The starting design is a nanobody set against a DNA-binding XRE family transcriptional regulator from Deinococcus.

Target: MAKKATEKKSLLEWHRQSGLSVQEFADALGVTIQTASNYLNGRNEPGVVRAVRMAEVLKIRVEDVDWSADPKALDLPLMPEGEGVTPERLAIARVWISKGKTKTEVAKVLGISRQKLYDYIS

Starting nanobody: EVQLVESGGGLVQPGGSLRLSCVGSGRSLRDLHTGWYRQAPGQEPEFLARIFTDGGTLYADSVKGRFTISRDLAKSTVYLQMDYLKPEDTAVYYCNADNPYLGIDAWGQGTQVTVSS

Backbone model:
Amino acid sequence: MAKKATEKKSLLEWHRQSGLSVQEFADALGVTIQTASNYLNGRNEPGVVRAVRMAEVLKIRVEDVDWSADPKALDLPLMPEGEGVTPERLAIARVWISKGKTKTEVAKVLGISRQKLYDYIS
Amino acid sequence: EVQLVESGGGLVQPGGSLRLSCVGSGRSLRDLHTGWYRQAPGQEPEFLARIFTDGGTLYADSVKGRFTISRDLAKSTVYLQMDYLKPEDTAVYYCNADNPYLGIDAWGQGTQVTVSS
Repeated sequence: MAKKATEKKSLLEWHRQSGLSVQEFADALGVTIQTASNYLNGRNEPGVVRAVRMAEVLKIRVEDVDWSADPKALDLPLMPEGEGVTPERLAIARVWISKGKTKTEVAKVLGISRQKLYDYIS
Repeated sequence: EVQLVESGGGLVQPGGSLRLSCVGSGRSLRDLHTGWYRQAPGQEPEFLARIFTDGGTLYADSVKGRFTISRDLAKSTVYLQMDYLKPEDTAVYYCNADNPYLGIDAWGQGTQVTVSS
């Protein structure tokens, strides 16, 4: 049987399959863990040189990455337990909003009004 | 802050089994991908297994069929069951917990596993 071509996947999915932790990925790229997180969650797109390096680190070809893919919610973090707004809960709230959750939905989960949420995130 | 403490290492004969434990604190492990790595002296760290927040797993080819990762969220614990151990499995075993959305990546101090007759 002929070998099938590799299916295109998001950067996050390729990282998930690589066995690298987020810190290991960041170190190999020479970036901070936050910068690596922003690439992995689709918040930031790398330039060509960085994209080639990512492919090398992940042991794939650069064309194997679907840079237009919205990362699946597979790794979308759960809202930390607790009441109100904490720095940790706010960080997660911002991730949820970037992935399409409405501010109304996020405010309900945080236990605050939509207007109060706006004050925290503006 | 996430803290991880491994235990369960020790001396075992070839063909034997060990179960490693990793207890997490500071954040629920339900929000973190957790996994195991090992490092023998003079070698680079080697990924072994990971269990993702959704319960999916990933294993390195070198340990597939012999090692099993699992977790007990109520005990904040991740396990690595290691069967059919070989001398080449001798290493310090590390627990890791991370999540790309949170920008978190935490490591334990490690537990020694020695496989020798």

Numbering runs sequentially along each chain, not by an antibody scheme. The binder's CDR3 lays Pro100 and Tyr101 against the target's Leu12 and neighboring residues, CDR2 pairs Asp54 with the target's Arg16, and framework Tyr37 and Trp107 meet the target's Glu24. All structures and effects here come from computation, and none from experiment.

What happens on changing CDR3 leucine 102 to alanine, where leucine rests on the target's Ile92? The mutant is predicted to bind more weakly. No reliable pose emerges, perhaps because a methyl group offers too little nonpolar surface.

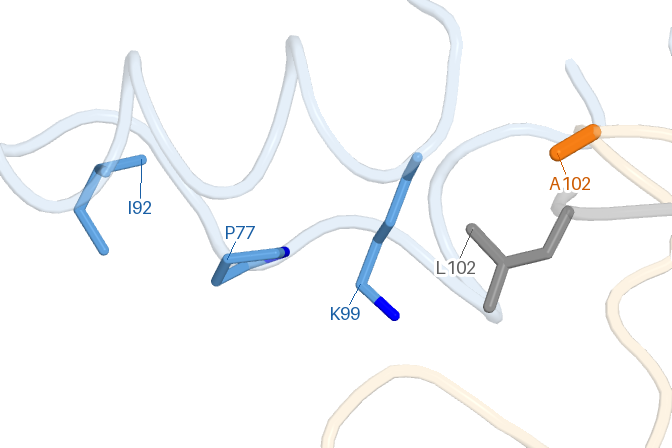
Leucine 102 to alanine near Pro77, Ile92 and Lys99, with the old side chain gray, the new one orange and target residues blue. Here and below, any dashes link polar atoms that lie close in one sampled model; some don't hold up in repeat predictions, and the text doesn't count them.

How does the binder fare with serine 28 to isoleucine, aspartate 31 to threonine and histidine 33 to asparagine in CDR1, plus threonine 53 to serine in CDR2? Ser28 has no stable partner, Asp31 and Thr53 graze the target's Leu78 and Leu74 respectively, and His33 hydrogen-bonds to its Asp75. The set is predicted to boost binding and becomes the current lead. Ile28 meets the target's Glu88 and Thr31 its Pro80 and Ile92, while Asn33 and Ser53 only brush its Asp75. Added packing may outweigh hydrogen bonds lost by the binder's His33 and Asp105, but no substitution can be credited alone.

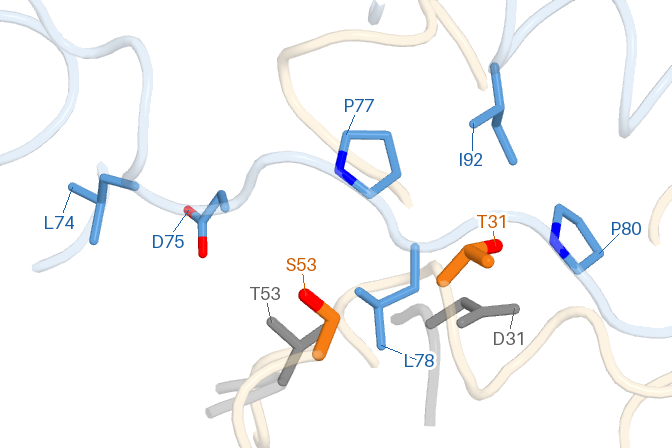
Aspartate 31 to threonine and threonine 53 to serine, with the target's Asp75, Pro80 and Ile92.

What about isoleucine 28 to serine, threonine 31 to aspartate, asparagine 33 to phenylalanine and proline 100 to alanine? The first three have the contacts just described, and Pro100 sits against the target's Leu12, Val22 and Leu40. Predicted binding is far weaker, with no dependable pose. Losing nonpolar packing in both CDR1 and CDR3 is a plausible cause.

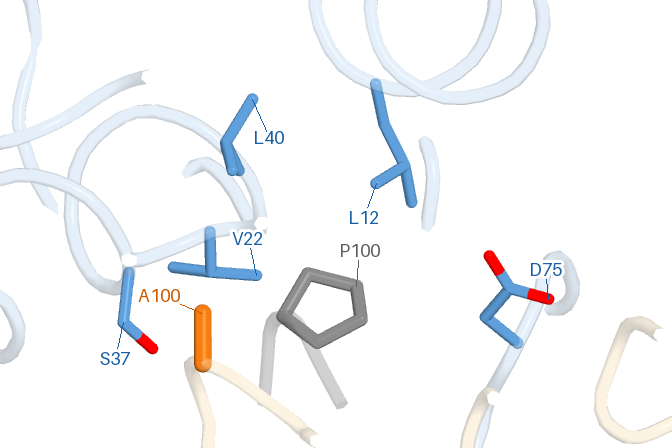
Proline 100 to alanine, overlaid on the earlier pose beside the target's Leu12, Val22 and Leu40.

What follows from arginine 30 to isoleucine, where arginine now skims the target's Glu81? This mutant is predicted to bind more tightly and takes over as the current lead. Ile30 merely grazes the target's Leu78, but the binder's Thr31 and Ser53 gain hydrogen bonds to the backbone of target Leu78 and Asp75. Although some CDR3 packing goes, the benefit may lie in how these neighbors settle.

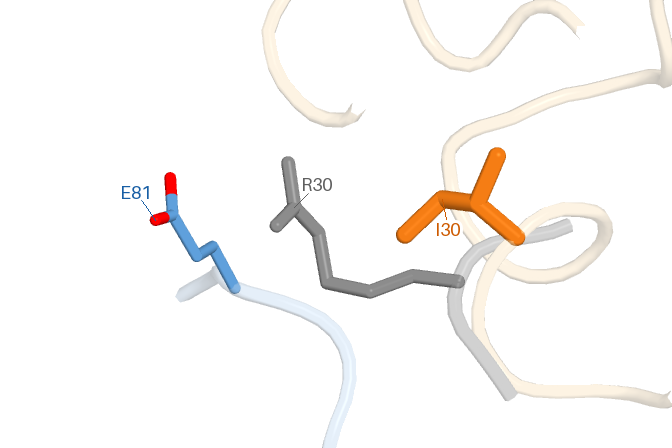
Arginine 30 to isoleucine, with the target's Glu81.

What does tyrosine 101 to glutamine do? The tyrosine touches the target's Asn41, Leu74, Asp75, Leu76, Val95 and Lys99. The substitution is predicted to diminish binding greatly. Glutamine retains only Asn41, suggesting that a slim polar side chain cannot fill the space a ring occupies.

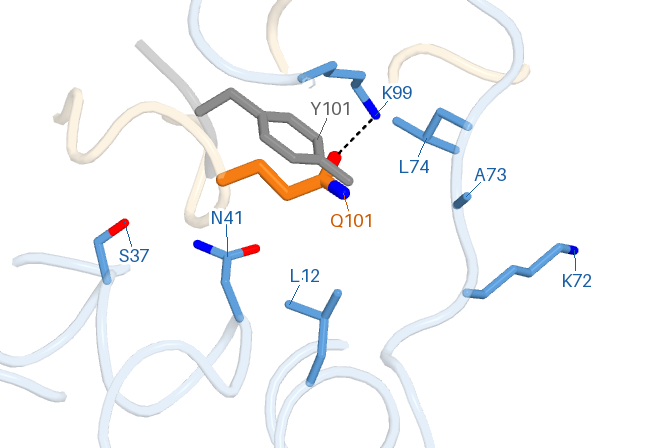
Tyrosine 101 to glutamine, with the target's Asn41, Leu74 and Lys99.

And leucine 29 to phenylalanine, at a CDR1 position with no steady target contact? Binding is predicted to tighten, making this the current lead. Phe29 has no steady partner either, so its contacts do not explain the gain. It may reshape the loop: the binder's Thr31 adds packing on the target's Pro77 while losing its backbone hydrogen bond.

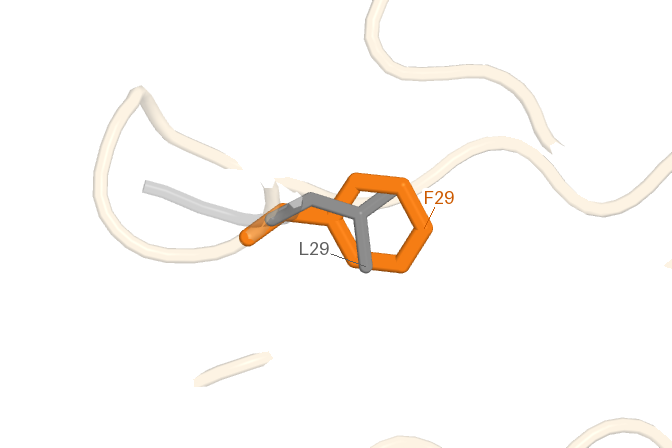
Leucine 29 to phenylalanine, with no target residue close enough to draw.

What comes of threonine 31 to isoleucine? Threonine nestles among the target's Pro77, Leu78, Pro80 and Ile92. The mutant is predicted to bind much more weakly. Isoleucine keeps just Pro77 and Ile92, and the binder's Ile28 leaves the target's Glu88. The larger side chain probably fits poorly despite the nonpolar surroundings.

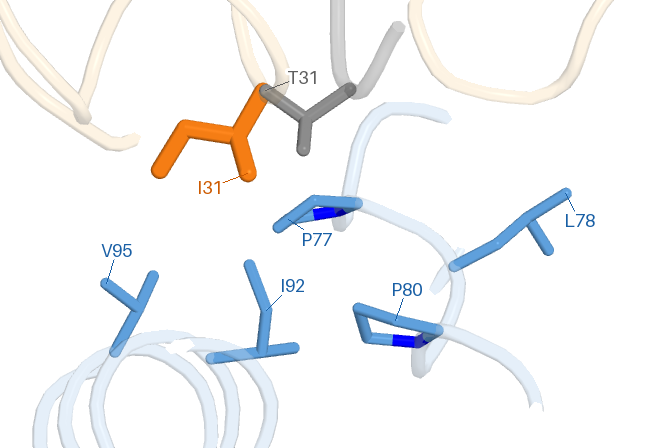
Threonine 31 to isoleucine, with the target's Pro77, Leu78, Pro80 and Ile92.

How do serine 53 to threonine, aspartate 98 to asparagine, tyrosine 101 to arginine and glycine 103 to phenylalanine act together? Ser53 hydrogen-bonds to the target backbone at Asp75 and Leu76, and Asp98 at Val22. Tyr101 is extensively packed, while Gly103 skims the target's Ile33, Gln34 and Ser37. They are predicted to diminish binding sharply, and no credible pose remains. Losing the ring is a likely contributor, given the glutamine result.

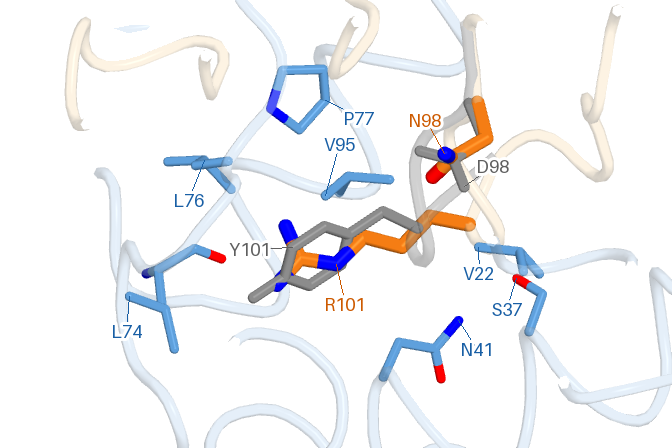
Tyrosine 101 to arginine and aspartate 98 to asparagine, overlaid on the earlier pose near the target's Val22, Asn41 and Leu76.

What is the effect of isoleucine 28 to histidine, where isoleucine leans on the target's Glu88? Predicted binding falls steeply. Histidine finds no steady partner, and the binder's Thr31 loses the target's Pro77, Leu78 and Pro80. The branched nonpolar side chain may help seat CDR1.

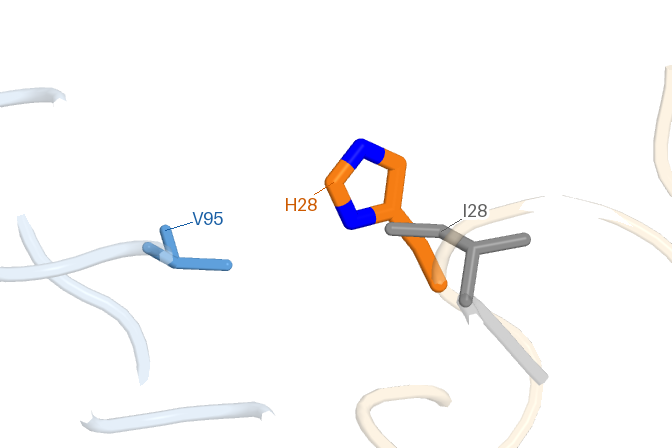
Isoleucine 28 to histidine near the target's Val95, with the old binder laid onto the new pose.

What if glycine 56 to tyrosine joins proline 100 to tyrosine, leucine 102 to serine and glycine 103 to lysine? Gly56 grazes the target's Arg16 and Leu102 now rests on its Pro77, with Pro100 and Gly103 placed much as before. The mutant is predicted to bind far more weakly. Tyr56 packs on the target's Arg16 and Tyr100 reaches its His15, but Ser102 and Lys103 hardly touch it. CDR1 also sheds packing, so the added bulk may shift the loops.

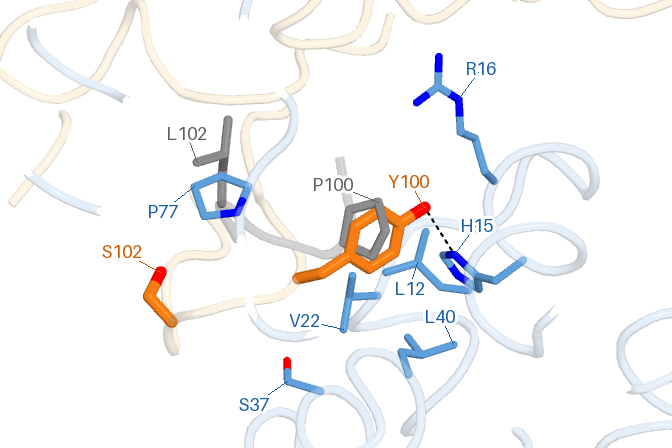
Proline 100 to tyrosine and leucine 102 to serine, with the target's Leu12, His15 and Pro77.

How does aspartate 54 to tyrosine play out? Aspartate forms a salt bridge with the target's Arg16 but lies near its like-charged Asp75. A large drop in binding is predicted. The nanobody adopts another pose, with Tyr54 on the target's Arg53, which suggests the salt bridge helps fix its position.

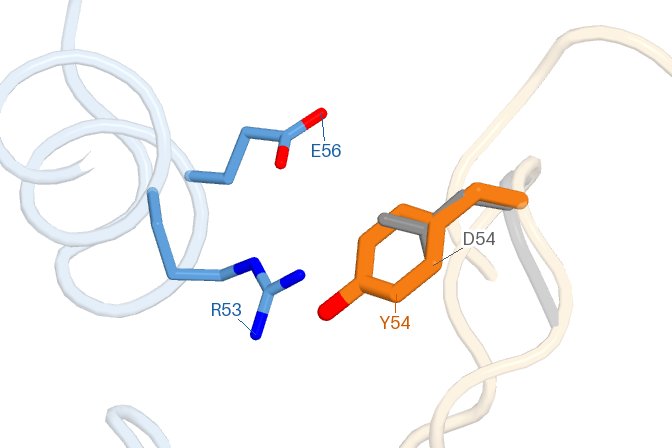
Aspartate 54 to tyrosine near the target's Arg53 and Glu56, with the old binder laid onto the new pose.

What of serine 53 to lysine, where serine bonds to the target backbone at Asp75 and Leu76? This is predicted to diminish binding greatly. Lysine lies along the target's Asp75 to Pro77, keeping the hydrogen bond to Leu76 but forming no salt bridge. A short hydroxyl side chain seems better matched to this loop.

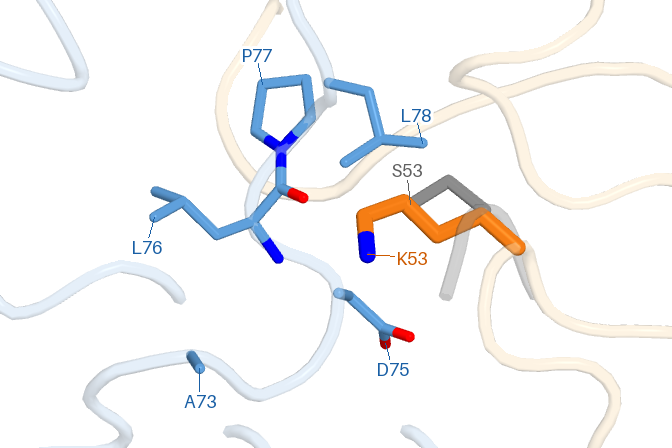
Serine 53 to lysine, with the target's Asp75, Leu76 and Pro77.

Where does asparagine 99 to lysine lead? Asparagine hydrogen-bonds to the backbone of the target's Asp75 and touches its Pro77. The mutant is predicted to bind much more weakly. The pose changes, with lysine pairing with the target's Glu56. That new salt bridge apparently cannot make up for the original fit.

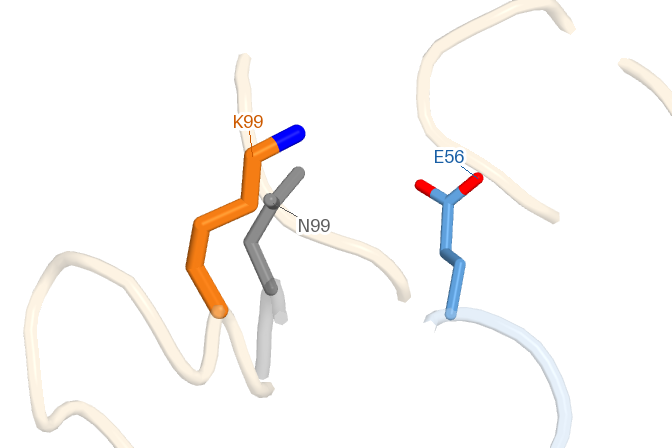
Asparagine 99 to lysine near the target's Glu56, with the old binder laid onto the new pose.

What happens with tyrosine 101 to tryptophan? Besides its broad packing, tyrosine hydrogen-bonds to the target backbone at Lys72 and Leu74. Weaker binding is predicted. Tryptophan preserves the packing, adds the target's Pro71 and bonds to its Asp75, but loses the Lys72 bond. An aromatic ring seems to suit this site, with tyrosine's shape and hydroxyl fitting better.

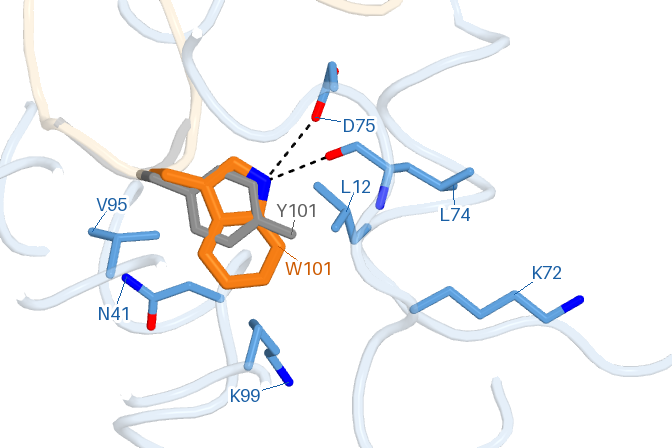
Tyrosine 101 to tryptophan, with the target's Lys72, Leu74 and Asp75.

What results from arginine 27 to lysine, arginine 50 to leucine, asparagine 99 to leucine and leucine 102 to isoleucine? Arg27 bonds to the target backbone at Glu81, Arg50 brushes its Gly19 to Ser21, Asn99 holds its Asp75 backbone, and Leu102 touches its Pro77. Binding is predicted to weaken severely, with no trustworthy pose. Lost hydrogen bonds may contribute, though the effects cannot be separated.

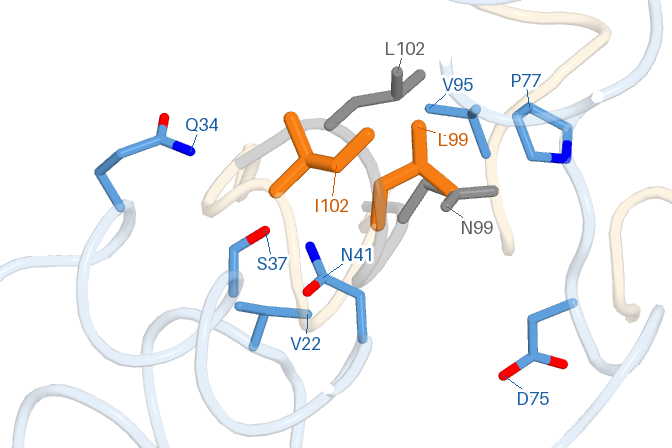
Leucine 102 to isoleucine and asparagine 99 to leucine, overlaid on the earlier pose near the target's Asp75 and Pro77.

How does leucine 102 to isoleucine do alone, given leucine's contact with the target's Pro77? It is predicted to diminish binding. Isoleucine loses Pro77 and only skims the target's Ser37, Ile92 and Val95. Together with the alanine result, this suggests that both reach and branching matter.

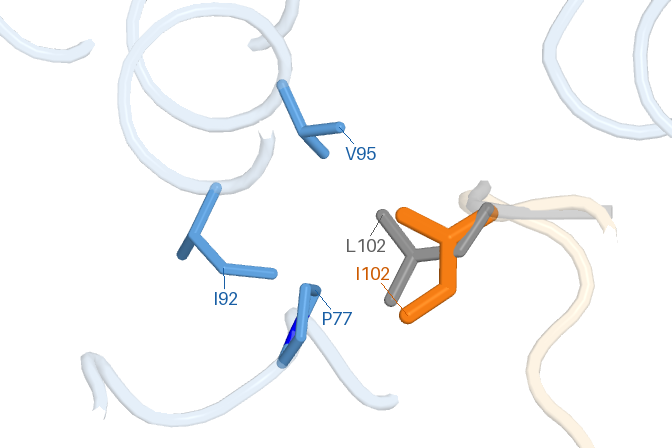
Leucine 102 to isoleucine, with the target's Pro77, Ile92 and Val95.

The best design overall is the current lead, carrying Ile28, Phe29, Ile30, Thr31, Asn33 and Ser53. It is predicted to bind far more tightly than the start, with a confidently modelled interface.

Final nanobody: EVQLVESGGGLVQPGGSLRLSCVGSGRIFITLNTGWYRQAPGQEPEFLARIFSDGGTLYADSVKGRFTISRDLAKSTVYLQMDYLKPEDTAVYYCNADNPYLGIDAWGQGTQVTVSS

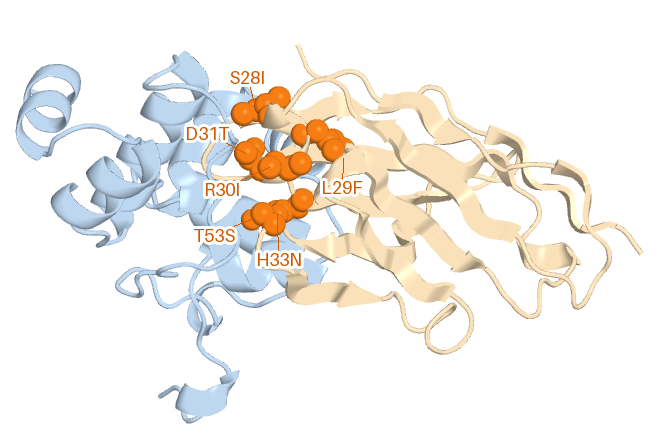
The whole final complex, with the target pale blue, the binder pale orange and side chains that differ from the start as orange spheres.

For this target, the predictions favor a CDR3 with tyrosine at 101 between the target's helices and its Lys72 to Pro77 loop, flanked by Pro100 and Leu102 for nonpolar packing. They favor short polar side chains at binder positions 53 and 99 to bond to that loop's backbone, and aspartate at 54 facing the target's Arg16. In CDR1 they prefer isoleucine at 28 and compact threonine at 31, with hydrophobic residues at 29 and 30 probably helping indirectly. The binder's Tyr37, Asp98, Asp105 and Trp107 cover the target's Ser21 to Glu24, though none is tested alone. The predictions argue against lysine at 53 or 99, extra bulk at 31, and giving up the charge at 54 or the ring at 101.